Scientist: The target is a RelE/ParE family toxin from a type II toxin-antitoxin system of an Acidimicrobiia bacterium: MMPRRRDRVAPPPRKGGWDCRYASNAAANSWGQFGASVPNNIRSAWELITADPRNRSKRQHPLRGRFATATVNGIQLPQWQYEVTGGGRIWYCIDDDKKTIWVTAVHPGHPKATE

The starting design is a 64-residue minibinder: MTEKEFLKEHFENLETLRRDFEKATGGEAPDFLSAGDEPLKLFADFLRSKGFDRDAALYESLMS

The two are predicted to dock like this:
């Protein structure tokens, strides 16, 4: 689709940064819903993941056990977690061949039950 | 319940479960998905004590 007048300007890719894509329609829908509820947090997560998807921190680590990998487009890839909020988590796979982060799940947690 | 539906429900309740764990133990609950085997076992045992058997089995499955 060619960009048109009044379209949002897409942020250009950073030099050395990773592309970020949805692995499934379900991940895309969950990202949209969760991101609408915590836009600053999900923006920060996106920036940190795409800058260094293998950074280890309090919020960012590889998953283990049966969650350590996931299949994306027929290829088994390492899967990691980024904790966006106290209960909200992004799961993503790292595709070195395409320099792409594949969002495999967004677990929003329980945003409102105790608030 | 499918695994997808279970995980969705589990993560919706996780913050509440972590706070209940903190009250029961008097300590700060870690991110159990990145924790070692001892915290995983403690959390799983806590979850079973509250009747959350499938949730407990999730954390038991992450132990080495």
């Amino acid at each position: 689709m060619m960009p048109r007048r009044r379209d949002r300007v897409a942020p250009p890719p950073r030099k050395g940064g990773w592309d970020c894509r949805y692995a499934s329609n379900a991940a895309a829908n969950s990202w949209g819903q969760f991101g609408a509820s915590v836009p600053n947090n999900i923006r920060s997560a996106w920036e940190l993941i795409t800058a260094d998807p293998r950074n280890r921190s309090k919020r960012q680590h590889p998953l283990r056990g049966r969650f350590a990998t996931a299949t994306v487009n027929g290829i088994q890839l390492p899967q990691w977690q980024y904790e966006v909020t106290g209960g909200g988590r992004i799961w993503y796979c790292i595709d070195d061949d395409k320099k792409t982060i594949w969002v495999t799940a967004v677990h929003p947690g329980h945003p409102k039950a105790t608030e | 319940m499918t695994e997808k539906e279970f995980l969705k429900e589990h993560f919706e309740n996780l913050e509440t479960l972590r706070r209940d764990f903190e009250k029961a133990t008097g300590g700060e609950a870690p991110d159990f998905l990145s924790a070692g085997d001892e915290p995983l076992k403690l959390f799983a045992d806590f979850l079973r004590s509250k009747g959350f058997d499938r949730d407990a089995a999730l954390y038991e499955s992450l132990m080495s």

What is the site like?

Colleague: All structures and outcomes here are computed, not measured. The target offers aromatic surfaces at F67, W91 and H107, and positive charges at R64, R66 and R89. The binder meets them with three helices and a loop. Each variant is compared with the template, the best design so far.

Scientist: In the model, does L58D tighten or loosen the complex?

Colleague: It loosens it greatly. L58, in helix 3, rests against target F67, and with aspartate there is no reliable placement of the binder. A charge probably suits that aromatic neighbour poorly.

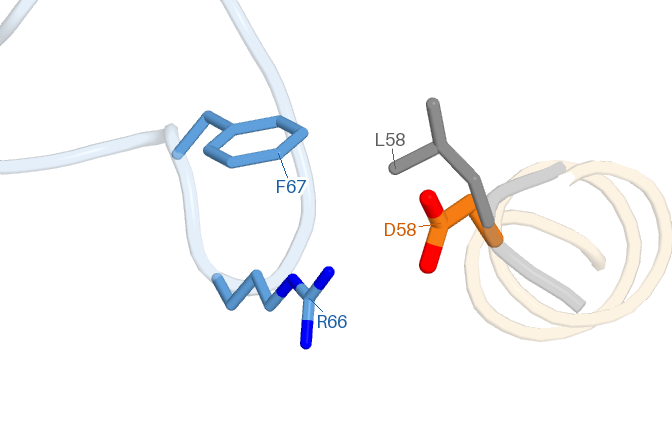
L58D beside target R66 and F67, with the old side chain gray, the new one orange and target residues blue. Dashes in these pictures mark polar contacts in a single prediction; the discussion ignores those that don't recur across predictions.

Scientist: How's predicted binding affected by S34A?

Colleague: It isn't, really. Either side chain at this loop position lies against target H61, so the hydroxyl seems dispensable. The template keeps serine.

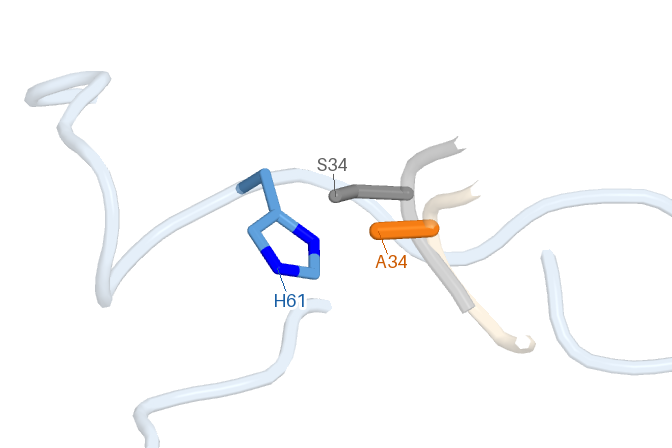
S34A beside target H61.

Scientist: Pick the word for the predicted binding of A29E+L40H+M63L: stronger or weaker?

Colleague: Much weaker, with no dependable pose. In the template, loop residue A29 has no lasting contact, while L40 in helix 2 and M63 in helix 3 graze target R64. This variant alone can't assign the blame.

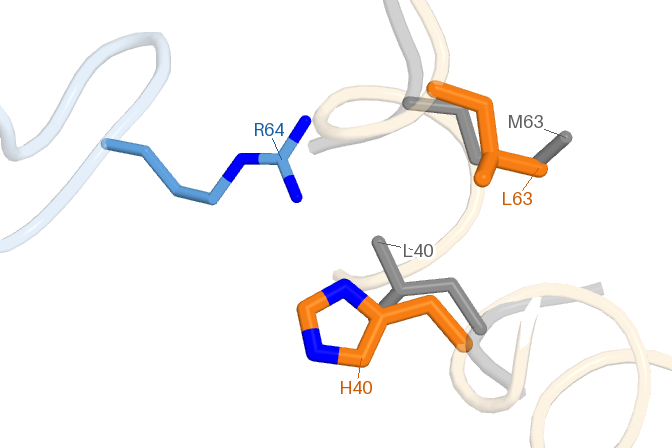
L40H and M63L overlaid on the template's pose, near target R64.

Scientist: Does E12I+R19K+L58Y tighten or loosen the modelled complex?

Colleague: It loosens it sharply, leaving the pose uncertain. In helix 1, E12 lies against target H110 and R19 has no steady partner. Tyrosine may fit poorly where L58 meets target F67, but the mutations aren't separated.

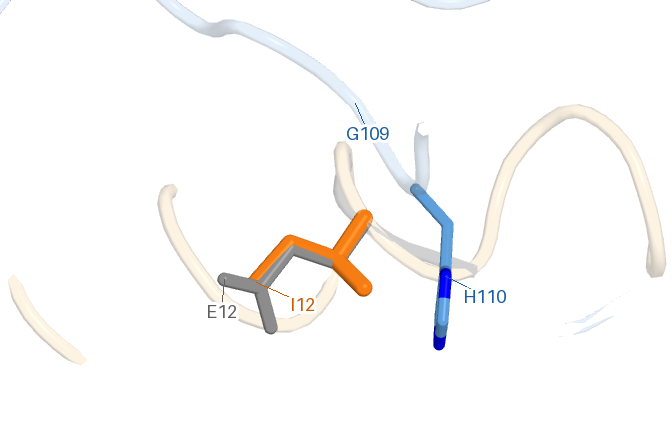
E12I overlaid on the template's pose, near target G109 and H110.

Scientist: How's predicted binding affected by M63L alone?

Colleague: Hardly at all. Leucine brushes target R64 as methionine does, and binder L40 settles against that arginine. That points toward A29E, L40H or a combined effect in the earlier triple. M63 stays.

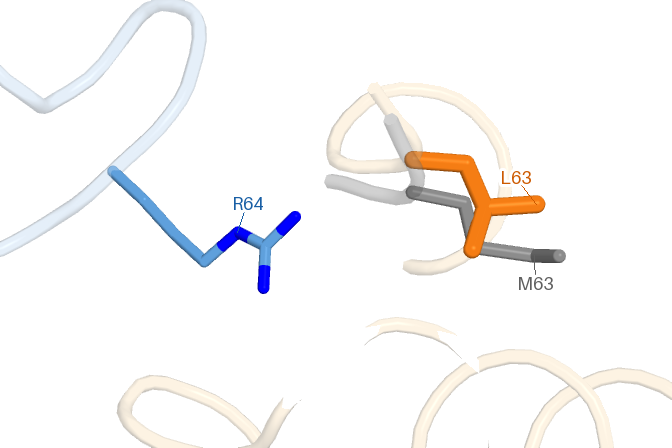
M63L beside target R64.

Scientist: Is L14P predicted to bind more strongly or more weakly?

Colleague: Far more weakly. L14 only skims target R89, yet the variant has no convincing pose. Proline lacks the backbone NH a helix needs, so it probably disrupts helix 1.

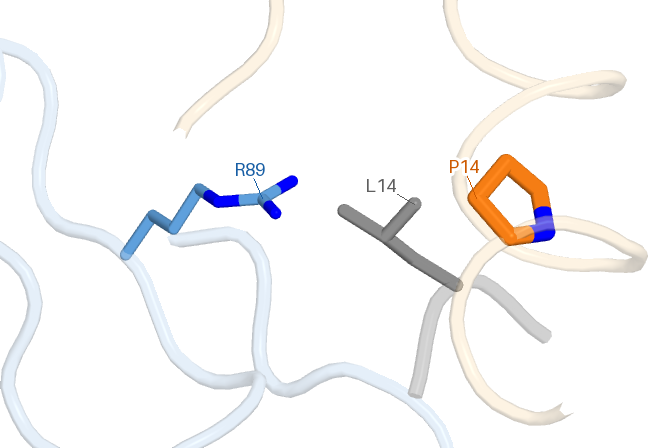
L14P beside target R89.

Scientist: Does K4R+L33I+D37Y tighten or loosen the computed complex?

Colleague: It loosens it greatly, and no clear pose emerges. Tyrosine can't replace the salt bridge from D37, in helix 2, to target R64. Binder loop residue L33 lightly touches target residues including H61 and W91, while binder K4 has no steady contact. The lost charge is plausible as a cause, but isn't isolated.

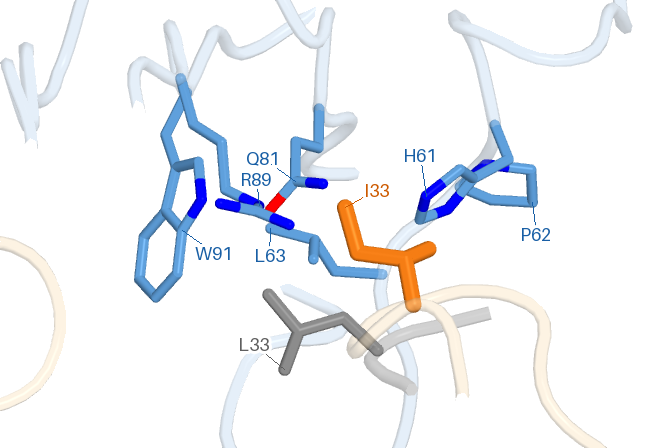
L33I overlaid on the template's pose, near target H61, Q81, R89 and W91.

Scientist: What does K4M do to predicted binding?

Colleague: Essentially nothing. Neither side chain at this helix 1 position holds a contact with the target, and the template is unchanged.

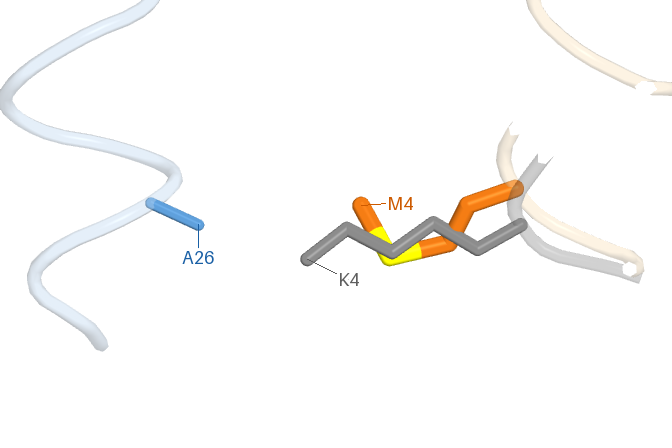
K4M with target A26.

Scientist: Stronger or weaker predicted binding for E12D+L14V+A35L?

Colleague: Neither; about equal, so it isn't kept. D12 only grazes target P108, G109 and H110, and V14 still brushes target R89. L35, in the loop, retains the hydrogen bond to target R64, as expected of a backbone contact, though binder L62 loses its own.

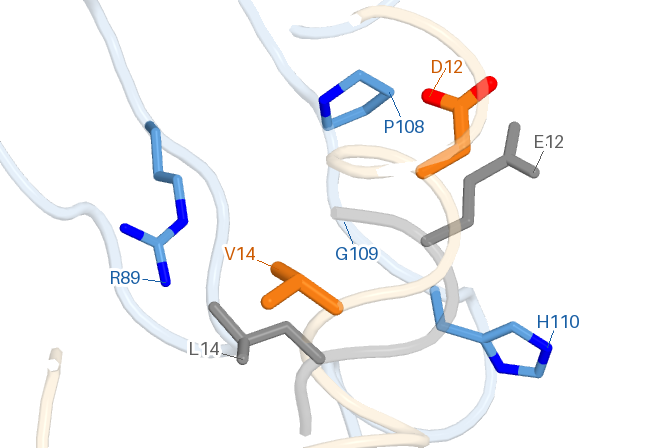
E12D and L14V with target R89, P108, G109 and H110.

Scientist: In the model, does H10F tighten or loosen the complex?

Colleague: It tightens it, and this becomes the template. Neither residue at this helix 1 position steadily touches the target. Binder E12 gains contact with target P111, while binder L7 leaves target F67 and binder D31 loses its hydrogen bond to target H61. Those shifts don't explain the gain; phenylalanine might stabilize the binder itself.

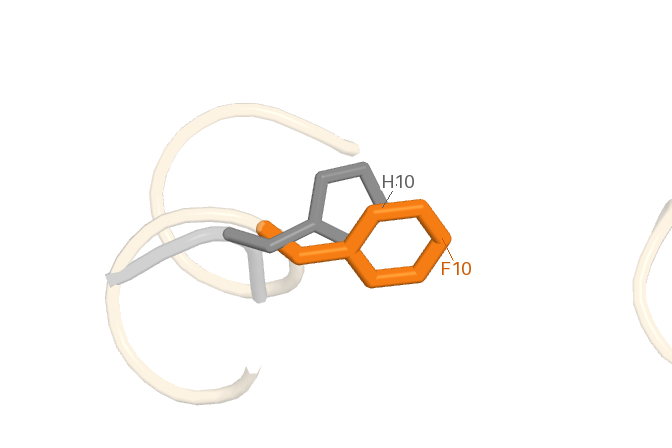
H10F, with no target residue close enough to draw.

Scientist: How's predicted binding affected by A35G?

Colleague: Negatively. The backbone hydrogen bond to target R64 disappears, perhaps because glycine makes the loop more flexible. Binder R18 also loses a salt bridge to target E83. New contacts from binder L7 and F32 to target F67 and W91, respectively, don't compensate.

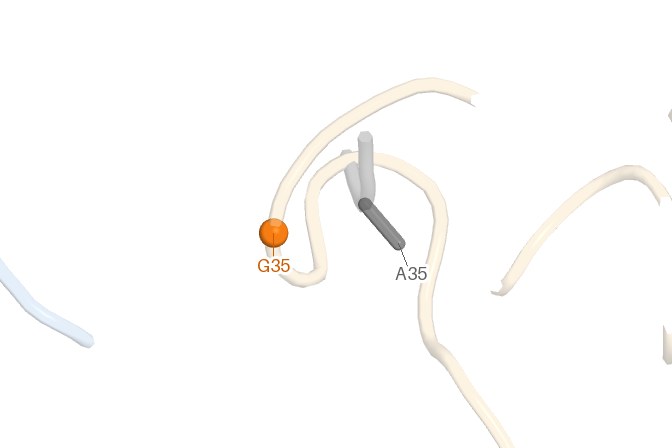
A35G, with the template overlaid on the variant's pose and no target residue close enough to draw.

Scientist: Pick the word for predicted binding with L40H: stronger or weaker?

Colleague: Much weaker, without a trustworthy pose. That could account for the earlier triple containing it. The leucine's light touch on target R64 hardly explains the loss, so L40 may support the binder's own packing.

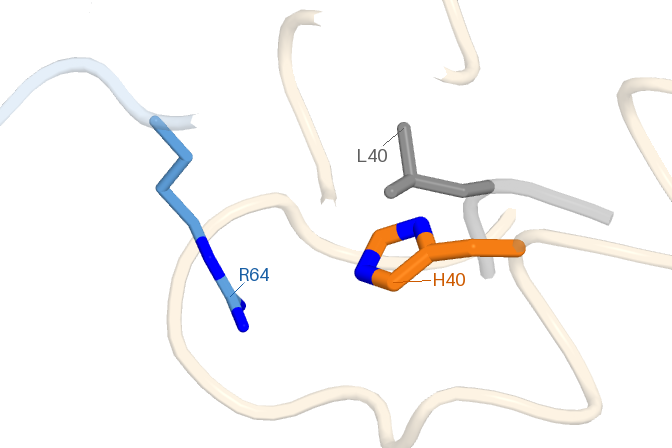
L40H beside target R64.

Scientist: Does L58W tighten or loosen the modelled complex?

Colleague: It loosens it severely, and the binder can't be placed reliably. With aspartate and tryptophan both faring badly, this position near target F67 seems to need leucine's size and shape as well as its hydrophobicity.

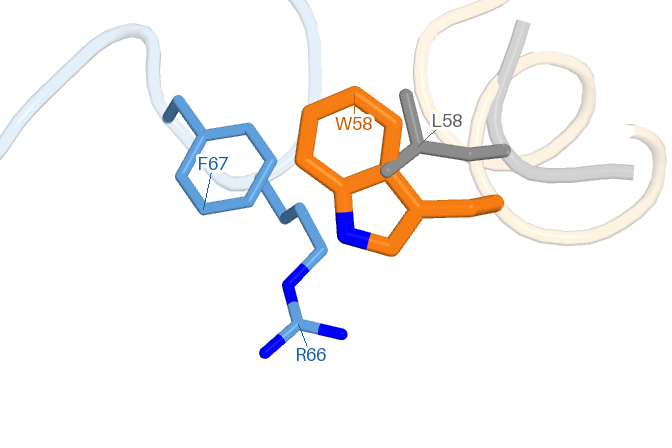
L58W beside target R66 and F67.

Scientist: How does predicted binding respond to E3Y?

Colleague: Very negatively. E3, early in helix 1, forms a salt bridge with target R66. Tyrosine gives no settled pose, probably because it removes that charge pairing, though its bulk may contribute.

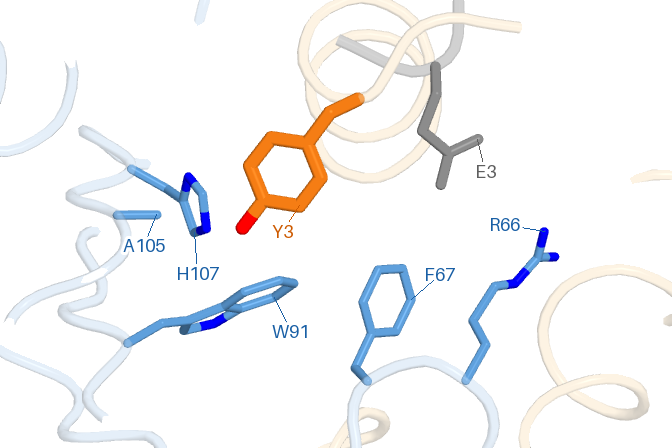
E3Y with target R66, F67, W91 and H107.

Scientist: Is the expected binding of E22K+A35G+M63L stronger or weaker?

Colleague: Weaker. Position 22, in helix 1, has no lasting target contact with either charge, and position 63 loses its faint touch on target R64. G35 only grazes that arginine, giving up the backbone hydrogen bond, and binder R18 again loses its salt bridge to target E83. The resemblance to A35G alone makes glycine the likeliest cause.

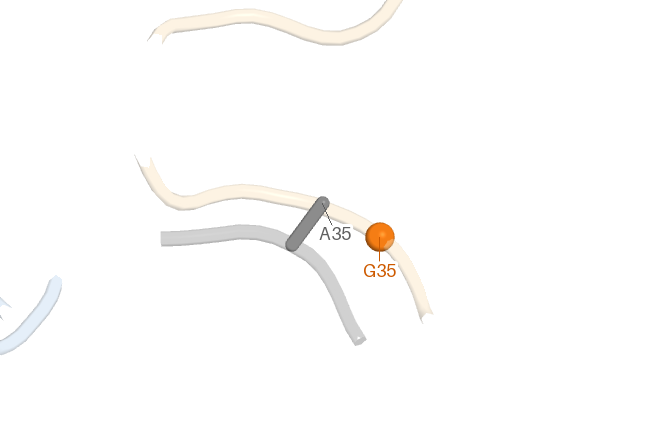
A35G, with no target residue near enough to draw.

Scientist: In the model, does F11M tighten or loosen the complex?

Colleague: It loosens it. F11, in helix 1, lies against target R89, W91 and H107. Methionine keeps the tryptophan and histidine but loses the arginine, suggesting that a flat ring covers this patch better than a flexible chain.

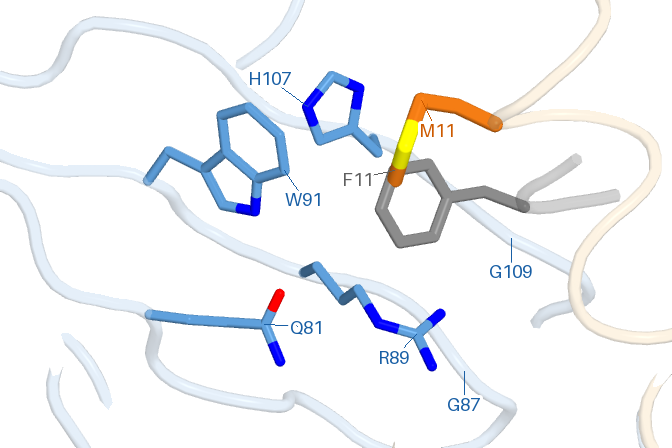
F11M with target residues including R89, W91 and H107.

Scientist: How's predicted binding affected by E9W+R18Q+S64E?

Colleague: Very positively, and all three mutations join the template. R18, in helix 1, pairs with target E83 but also sits near the like charge of target R89. Glutamine gives up both interactions and just brushes target G86 and R89. At the end of helix 3, S64 grazes target R64 and E64 grazes target G65, while position 9, in helix 1, has no steady contact either way.

Elsewhere, binder E3 settles against target R66 and F67, and binder L7 returns to F67 as binder L58 leaves it. Less repulsion from target R89 may help, but no mutation can be credited separately.

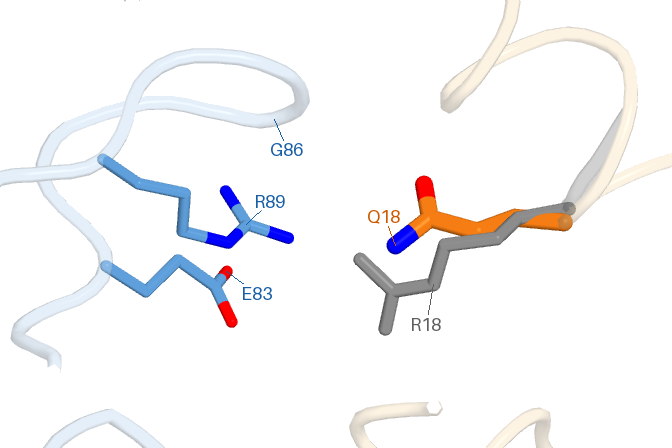
R18Q with target E83, G86 and R89.

Scientist: Pick the word for the predicted binding of L7D+L33K+M63P: stronger or weaker?

Colleague: Far weaker, with no reliable pose. In the template, L7 rests on target F67 and W91. L33 also meets W91, and its backbone hydrogen-bonds to that of target R64. M63 lies against target R64 and F67, with a backbone hydrogen bond to the arginine. Putting two charges against aromatic surfaces and a proline in helix 3 could each do harm, but their shares are unknown.

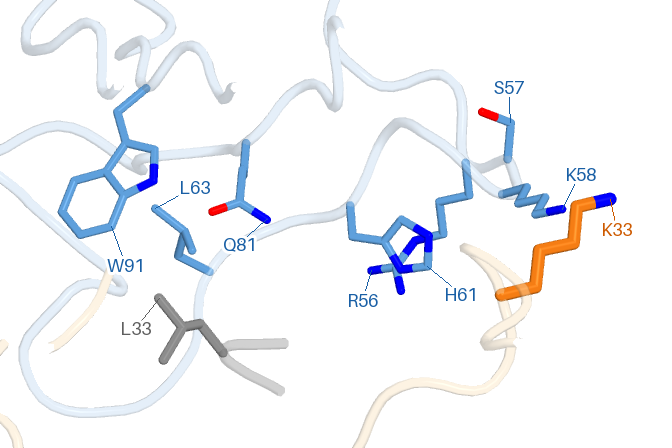
L33K overlaid on the template's pose, near target K58, H61, L63, Q81 and W91.

Scientist: Does F11Y+L14M+L33P tighten or loosen the computed complex?

Colleague: It loosens it greatly. Y11 keeps the ring's contacts and adds a hydrogen bond to target Q81, and M14 reaches target R89 as well as G87. But P33 lies against target L63 and Q81, losing W91 and the backbone pairing with target R64. The hydrogen bonds from binder E15 to target G87 and from binder M63 to target R64 also vanish. Proline, with no backbone NH to donate, is the likeliest culprit, though it isn't tested alone.

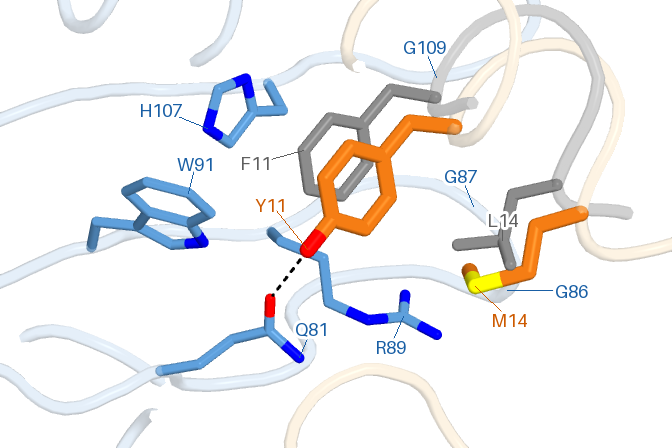
F11Y and L14M with target residues including Q81, G87, R89, W91 and H107.

Scientist: Which design comes out best overall?

Colleague: The one carrying E9W+H10F+R18Q+S64E: MTEKEFLKWFFENLETLQRDFEKATGGEAPDFLSAGDEPLKLFADFLRSKGFDRDAALYESLME

It is predicted to bind far better than the starting design, and its interface is modelled with confidence.

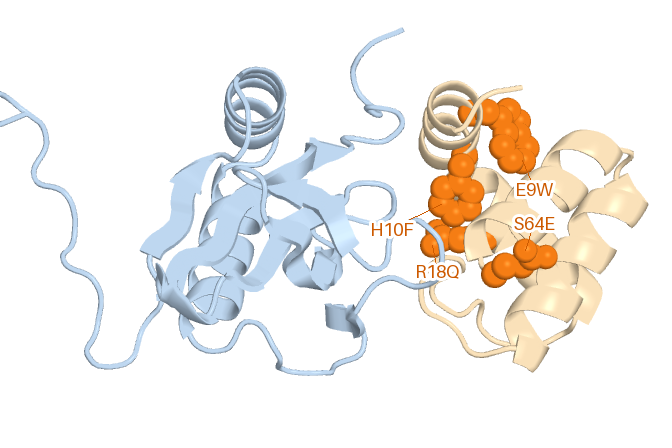
The whole final complex, with the target pale blue, the binder pale orange and the side chains that differ from the start as orange spheres.

Scientist: So what does this target want from a binder?

Colleague: The predictions favor acidic side chains facing its positive charges. Binder E3 pairs with target R66, binder D37 with target R64, and binder E28 with target K58, though only E3 is tested singly. They also favor hydrophobic cover for the target's F67 and W91, supplied by binder L7, L33, L62 and M63, and an aromatic ring at position 11 against target R89, W91 and H107.

Backbone hydrogen bonds from binder positions 33, 35, 62 and 63 hold the target's loop at R64 and R66. The predictions favor keeping leucine at 40 and 58, and phenylalanine at 10 despite its lack of a steady contact. W9, Q18 and E64 are supported only as a set.

They argue against glycine at 35, histidine at 40, an acid or a bulky ring at 58, and proline within helix 1. Less certainly, since the evidence comes from combined mutations, they also disfavor proline at 33 or 63 and charges at 7 or 33.